Reading mutations in a minibinder against HPr

The starting design is a 70-residue helical minibinder with no reliably predicted way of sitting on its target, the bacterial phosphocarrier protein HPr. All structures and binding outcomes here are computed, not measured.

Target: MRCVDLRIVNKLGLHARASSKFIQVARQFRCNIEIGVRDGELVDAKGILNLLTLAAGKGTVLTLRVNGEDEEDALEALKSIIADRFGEAE

Starting design: DEVFEYAIEEVAQRVASPKMYELFKKMADYVEEEEDSEKLILLLAMIAIDSDEEDFIEIYEEFEEEFKNQ

Co-folded model of the target and the binder:
């Protein structure tokens, strides 16, 4: 099991398109993936409604928890898309 | 009830295409049974109004995938 804190860096934050991109990546992995604001409740990160209701803005620190056979691959992929601003120019 | 009618009317008037309105109505049907249905429909309406058609279709596909597995 891995648990890390990651900061949202894209201008619009975890808005609808970014959430869709996150889900597309997260669903490629078999492990359990949970996400939430730091010190908050963690929710299933493969659920689109869960991500949309987070509404995390730029600069928000999220806790990402991964647990399963492919947890390391999942963690690396999700860290990468967040660092890449979900593919957004800013 | 009044919240749902408001959301549907706002989406009908403000989205870019009839297809987006059709997809939004399907999403509304799915969330009607959820615990926080009024909050969810307002969130979905804002997303529909703020999205272009291509982005909203992608969001709908993720939404449909989640609900067909319930």
């Amino acid at each position: 099991m891995r648990c890390v804190d990651l900061r949202i860096v894209n201008k619009l934050g975890l808005h609808a398109r970014a959430s869709s991109k996150f889900i597309q990546v997260a669903r490629q992995f078999r492990c359990n993936i949970e996400i939430g604001v730091r010190d908050g409740e963690l929710v299933d990160a493969k659920g689109i409604l869960n991500l949309l209701t987070l509404a995390a803005g730029k600069g928000t620190v999220l806790t990402l928890r991964v647990n399963g056979e492919d947890e390391e691959d999942a963690l690396e992929a999700l860290k990468s898309i967040i660092a890449d601003r979900f593919g957004e120019a800013e | 009830d009044e919240v749902f009618e408001y959301a549907i009317e706002e989406v009908a008037q403000r989205v870019a295409s009839p297809k987006m309105y059709e997809l939004f109505k399907k999403m509304a049907d799915y969330v009607e049974e959820e615990e926080d249905s009024e909050k969810l429909i307002l969130l979905l309406a804002m997303i529909a109004i703020d999205s272009d058609e291509e982005d909203f279709i992608e969001i709908y596909e993720e939404f449909e995938e989640e609900f067909k597995n319930q």

Each candidate mutates the reference, the best design so far, and is compared with it. Target residues are marked HPr; all others are the binder's.

L40K in helix 3 comes with D55E and E66A in helix 4, none at a position with known contacts. Is this positive, negative or null for predicted affinity?

Result: Negative, most likely. The binder still has no settled placement, so contacts cannot explain the decline.

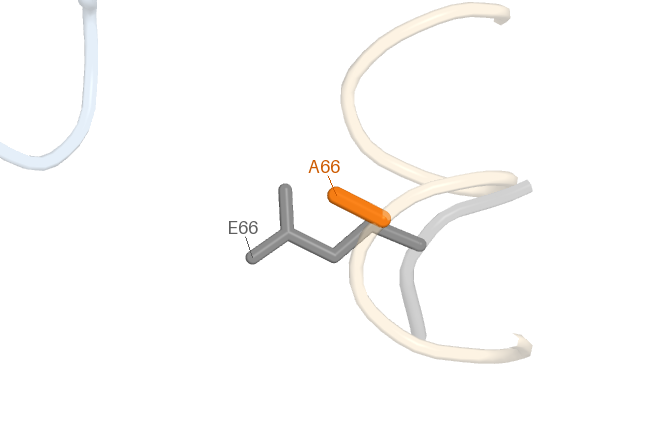
E66A, with the old binder laid onto the new pose and no HPr residue near enough to draw; close-ups show old side chains gray, new ones orange and HPr blue. Only one of the repeated predictions is pictured each time, with dashes for its possible hydrogen bonds; some don't hold up in repeat predictions, and the text doesn't count them.

E62L replaces a helix 4 glutamate with no established partner. Is modelled binding tighter, looser or the same?

Result: Tighter. A definite pose emerges, with L62 against HPr S20 and I48. Leucine probably suits this partly nonpolar surface better than a charge that is costly to bury. This becomes the reference.

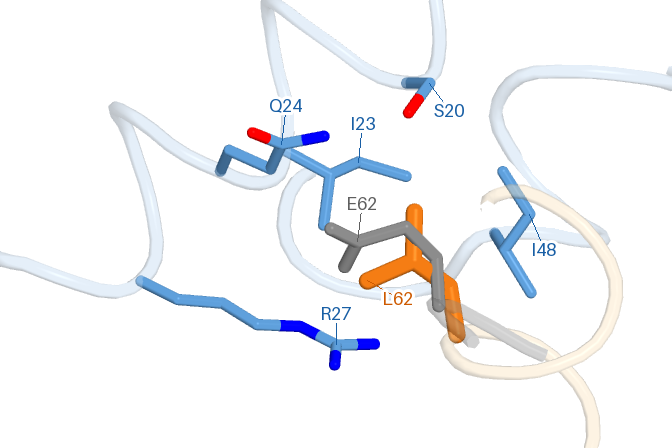
E62L with HPr S20, I23, Q24, R27 and I48.

L43 rests on HPr L52 and T53, E65 forms a salt bridge with HPr R27, and F67 touches HPr L49. Do L43Y, E65R and F67R together strengthen, weaken or preserve binding?

Result: They weaken it greatly, by this estimate, and the pose becomes uncertain. Crowding at 43, repulsion at 65 and lost nonpolar contact at 67 could all contribute.

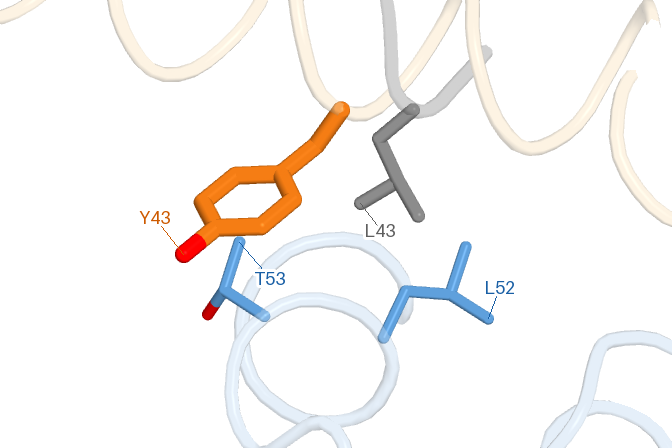
L43Y with HPr L52 and T53.

L43R alone changes the helix 3 leucine lying on HPr L52 and T53. Does it raise predicted binding?

Result: It doesn't; it lowers it. R43 hydrogen-bonds to the backbone of HPr L52, and I59 reaches HPr I48, but these apparently cannot replace leucine's fit.

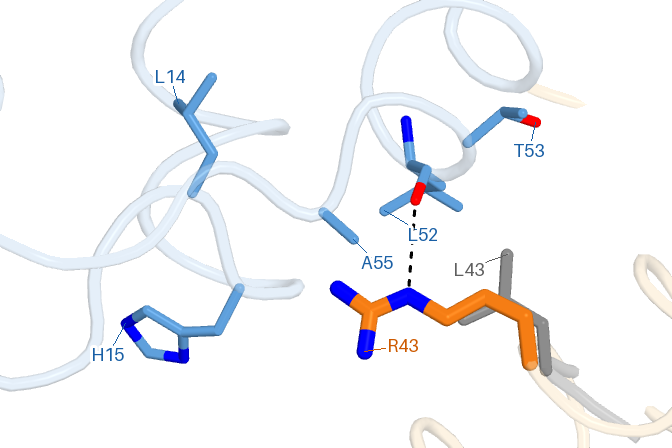
L43R with HPr L14, H15, L52, T53 and A55.

D1S, in a loop, joins M46R and D50E in helix 3; none of the old residues steadily touches HPr. Is the computed effect on affinity enhancing, neutral or detrimental?

Result: Enhancing. The new residues make no steady contact either, but L62 now also meets HPr I23 and Q24. The benefit seems indirect and cannot be assigned to one mutation. All three carry forward.

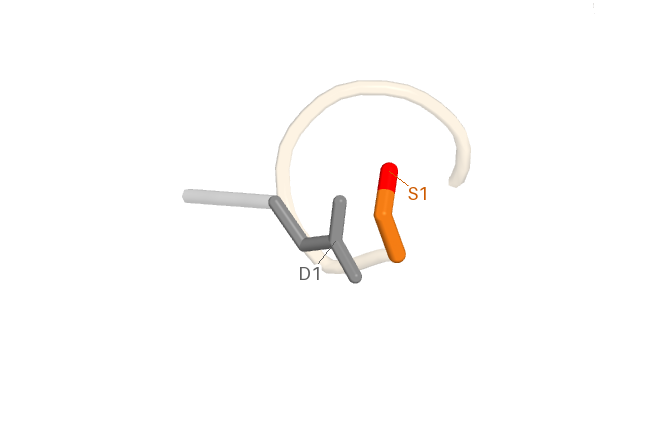
D1S, with no HPr residue near enough to draw.

I59 in helix 4 leans on HPr A16. Is I59S positive, negative or null for predicted affinity?

Result: Strongly negative, most likely. S59 hydrogen-bonds to HPr S20, while L62 loses its backbone hydrogen bond to HPr R27. A small polar group seems a poor substitute for isoleucine's nonpolar bulk.

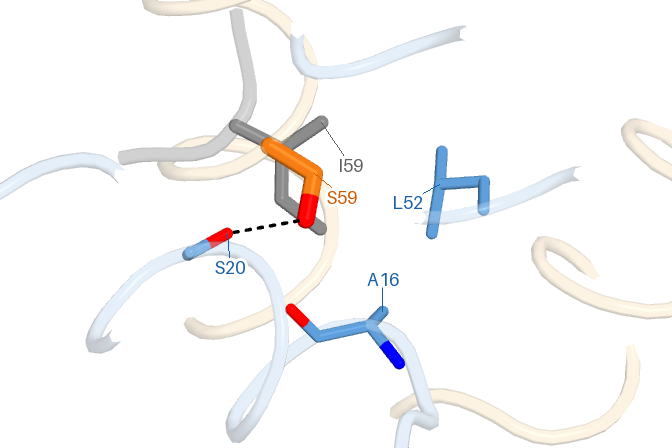
I59S with HPr A16, S20 and L52.

In helix 3, L40 touches HPr L49, L44 grazes HPr L49 and L52, and I47 meets HPr A16 and L52. With L40Q, L44F and I47M, is modelled binding tighter, looser or the same?

Result: Much looser. Q40 and F44 contact HPr L49, and M47 keeps only HPr L52. I59 gains HPr I48, but F67 leaves HPr L49 and L62 leaves HPr Q24. Together the new shapes may disturb the fit around HPr L49.

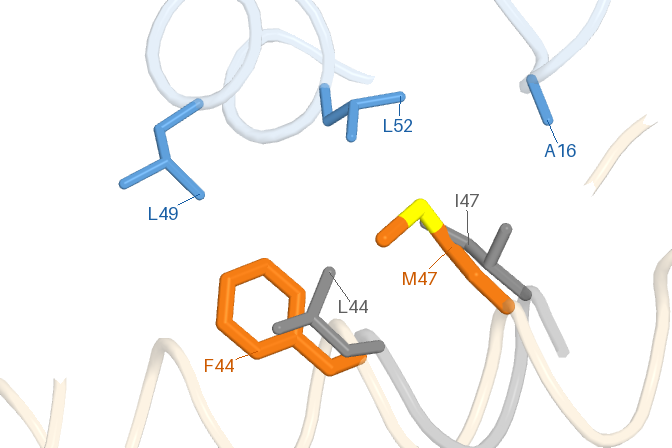
I47M and L44F with HPr A16, L49 and L52.

L43 covers HPr L52 and T53, I47 meets HPr A16 and L52, and E58 in helix 4 brushes HPr S20 and Q24. Do L43A, I47L and E58M strengthen, weaken or preserve binding?

Result: They weaken it greatly, by this estimate. L47 keeps its partners, M58 skims HPr S20 and A43 hardly reaches HPr L52. K39 and L40 gain HPr T53, while L62 loses HPr Q24. A gap at 43 is a plausible cause, though it is not isolated.

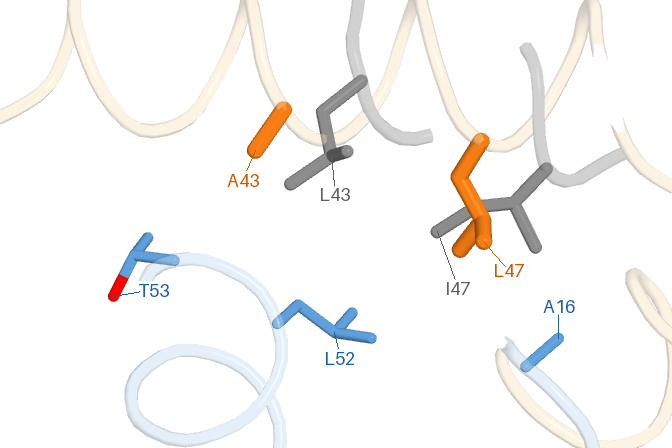
I47L and L43A with HPr A16, L52 and T53.

K19 in helix 2 has no lasting contact with HPr. Does K19V raise predicted binding?

Result: It doesn't; binding is about flat. Valine also stays off the interface, which probably explains the tolerance. The reference keeps K19.

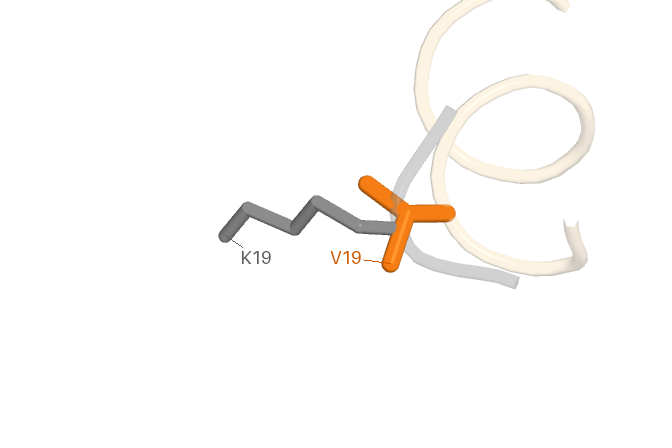
K19V, with no HPr residue near enough to draw.

L43I swaps the leucine on HPr L52 and T53 for its isomer. Is the computed effect on affinity enhancing, neutral or detrimental?

Result: Detrimental. I43 keeps the same partners, while I59 gains HPr I48 and L62 loses HPr Q24. Isoleucine branches closer to the backbone, so shape may matter here as well as hydrophobicity.

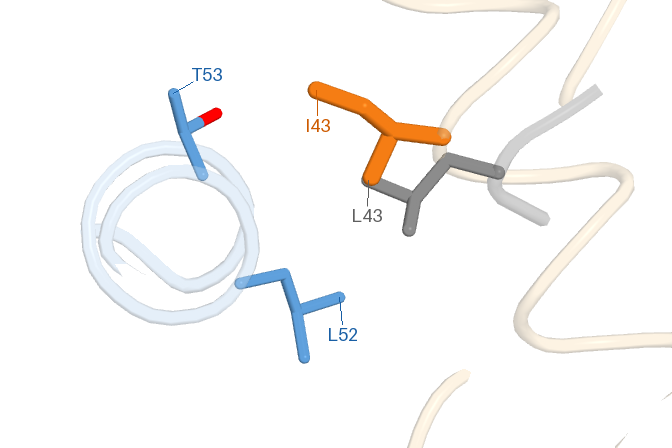
L43I with HPr L52 and T53.

E58 only brushes HPr S20 and Q24. Is E58A positive, negative or null for predicted affinity?

Result: Null, most likely. A58 makes no steady contact, suggesting that the glutamate adds little at this edge. The reference stands.

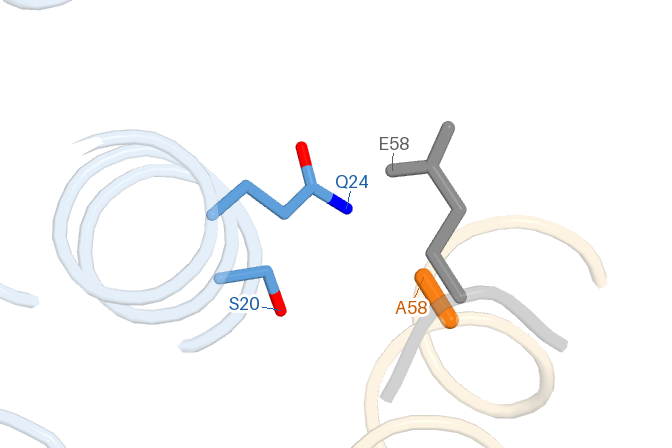
E58A with HPr S20 and Q24.

L43F puts an aromatic ring where leucine meets HPr L52 and T53. Is modelled binding tighter, looser or the same?

Result: Much looser. F43 touches the same residues, so contacts alone do not explain it. Alongside arginine and isoleucine, it suggests a site that favors leucine's particular size and shape.

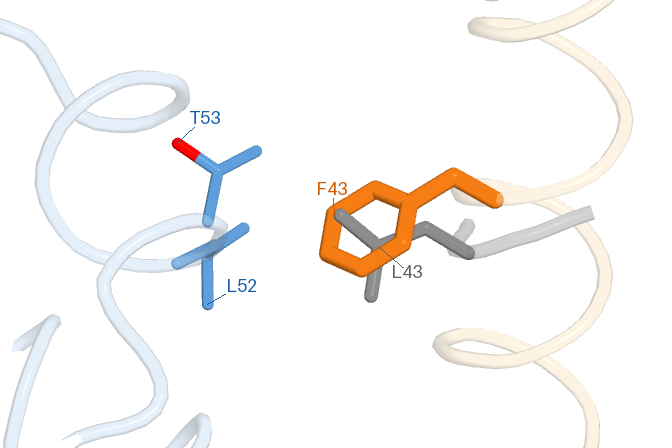
L43F with HPr L52 and T53.

V31 in helix 2 grazes HPr L49, and I59 touches HPr A16. L62 nestles among HPr S20, I23, Q24 and I48, with a backbone hydrogen bond to HPr R27. Do V31E, I59Y and L62Q strengthen, weaken or preserve binding?

Result: They weaken it greatly, by this estimate, leaving no dependable pose. A polar residue at 62 may undo the leucine's benefit, but the charge at 31 or the ring at 59 could also be responsible.

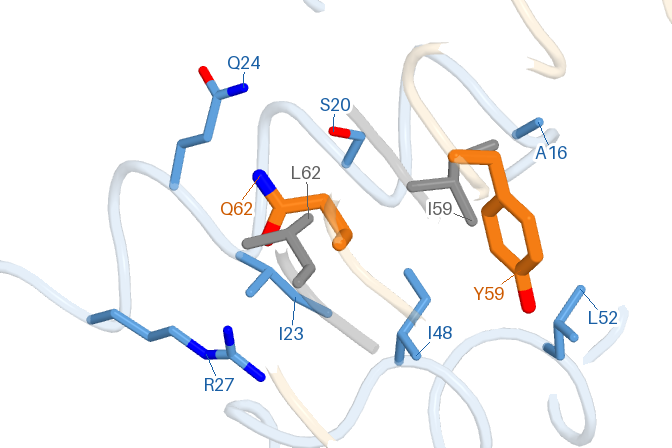
L62Q and I59Y with HPr A16, S20, I23, Q24, R27, I48 and L52.

K68, near the end of helix 4, has no steady partner on HPr. Does K68L raise predicted binding?

Result: It does, by a large margin. L68 makes no steady contact either, though I59 gains HPr I48. Leucine might help seat the helix, but the contacts hardly account for so large a gain. This becomes the reference.

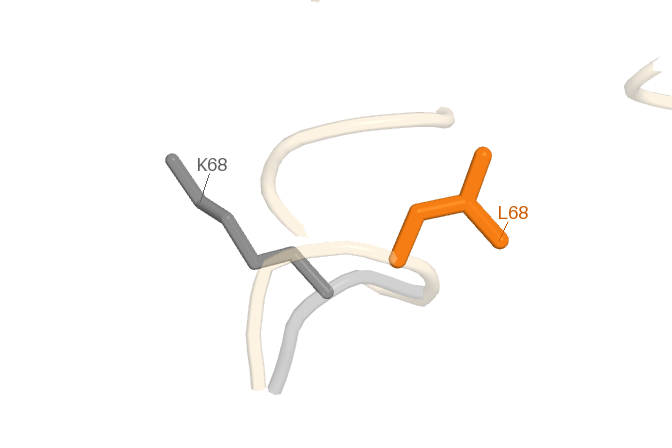
K68L, with no HPr residue near enough to draw.

E33 in helix 2 is off the interface, while in helix 3 K39 skims HPr T53 and I47 touches HPr L52. Is the computed effect of E33R, K39H and I47V on affinity enhancing, neutral or detrimental?

Result: Enhancing. V47 keeps HPr L52, while R33 and H39 have no steady partners. The binder's D52 loses a salt bridge with HPr R17, and L62 loses HPr Q24, so contacts leave the gain unexplained. All three carry forward, with none individually credited.

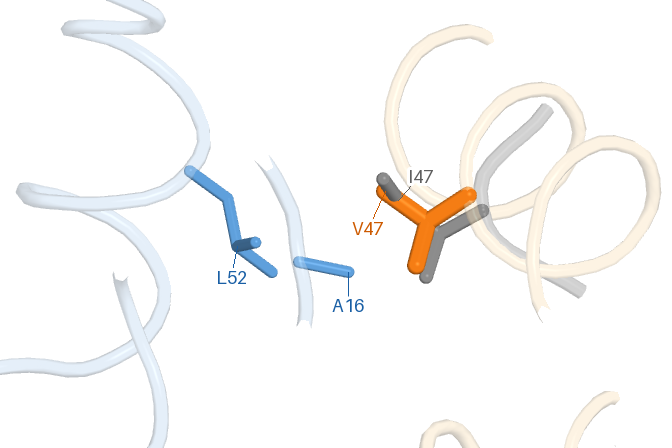
I47V with HPr A16 and L52.

I59 now lies against HPr A16, I48 and L52. In this reference, is I59S positive, negative or null for predicted affinity?

Result: Strongly negative, most likely. S59 again hydrogen-bonds to HPr S20. E58 gains contact with HPr S20 and a hydrogen bond to HPr Q24, but L62 loses its hold on HPr R27. The added polar bonds apparently cannot repay the lost hydrophobic contact.

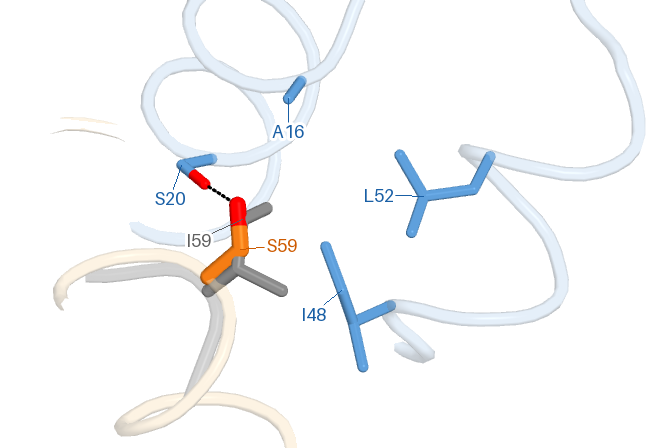
I59S with HPr A16, S20, I48 and L52.

K19 is off the interface, V31 grazes HPr L49, and I59 meets HPr A16, I48 and L52. With K19V, V31I and I59S, is modelled binding tighter, looser or the same?

Result: Much looser. V19 and I31 make no steady contact, while S59 and E58 repeat their previous interactions. L40 leaves HPr L49, L43 leaves HPr L52, and D55 loses its salt bridge with HPr R17. I59S probably dominates, since it causes a large drop alone.

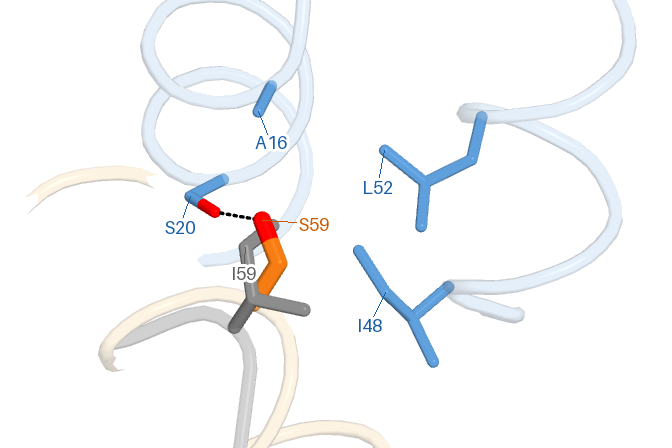
I59S with HPr A16, S20, I48 and L52.

The best design carries D1S, E33R, K39H, M46R, I47V, D50E, E62L and K68L. It has a confidently modelled interface and is predicted to bind far better than the start.

Final design: SEVFEYAIEEVAQRVASPKMYELFKKMADYVEREEDSEHLILLLARVAIESDEEDFIEIYELFEEEFLNQ

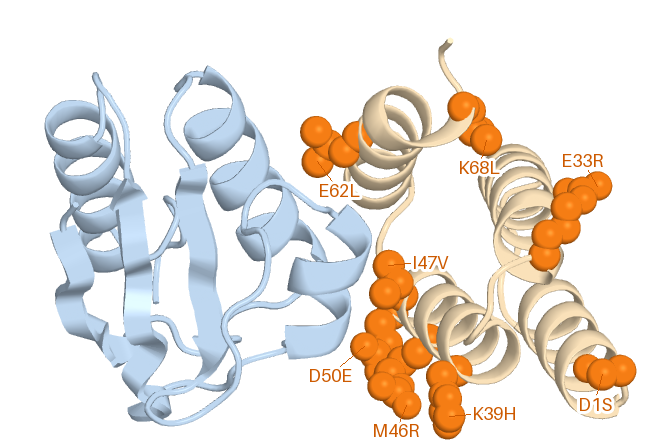
The final complex, with HPr pale blue, the binder pale orange and side chains that differ from the start as orange spheres.

The predictions favor a binder that covers HPr's nonpolar I48, L49 and L52 with hydrophobic side chains from helices 3 and 4. The best-supported choices are leucine at 43, on HPr L52 and T53; isoleucine at 59, on HPr A16, I48 and L52; and leucine at 62, among HPr S20, I23, R27 and I48. L40, L44, F63 and F67 surround HPr L49, and V47 meets HPr L52. Acidic residues complement the flanking arginines, D55 pairing with HPr R17 and E65 and E66 with HPr R27, though none of these supporting positions is tested alone.

Leucine at 68 is also favored despite lacking steady contact, while 19 and 58 tolerate the single changes tried. The predictions argue against a charged, aromatic or differently branched residue at 43, a return to glutamate at 62, and trading hydrophobic contact for a hydrogen bond at 59.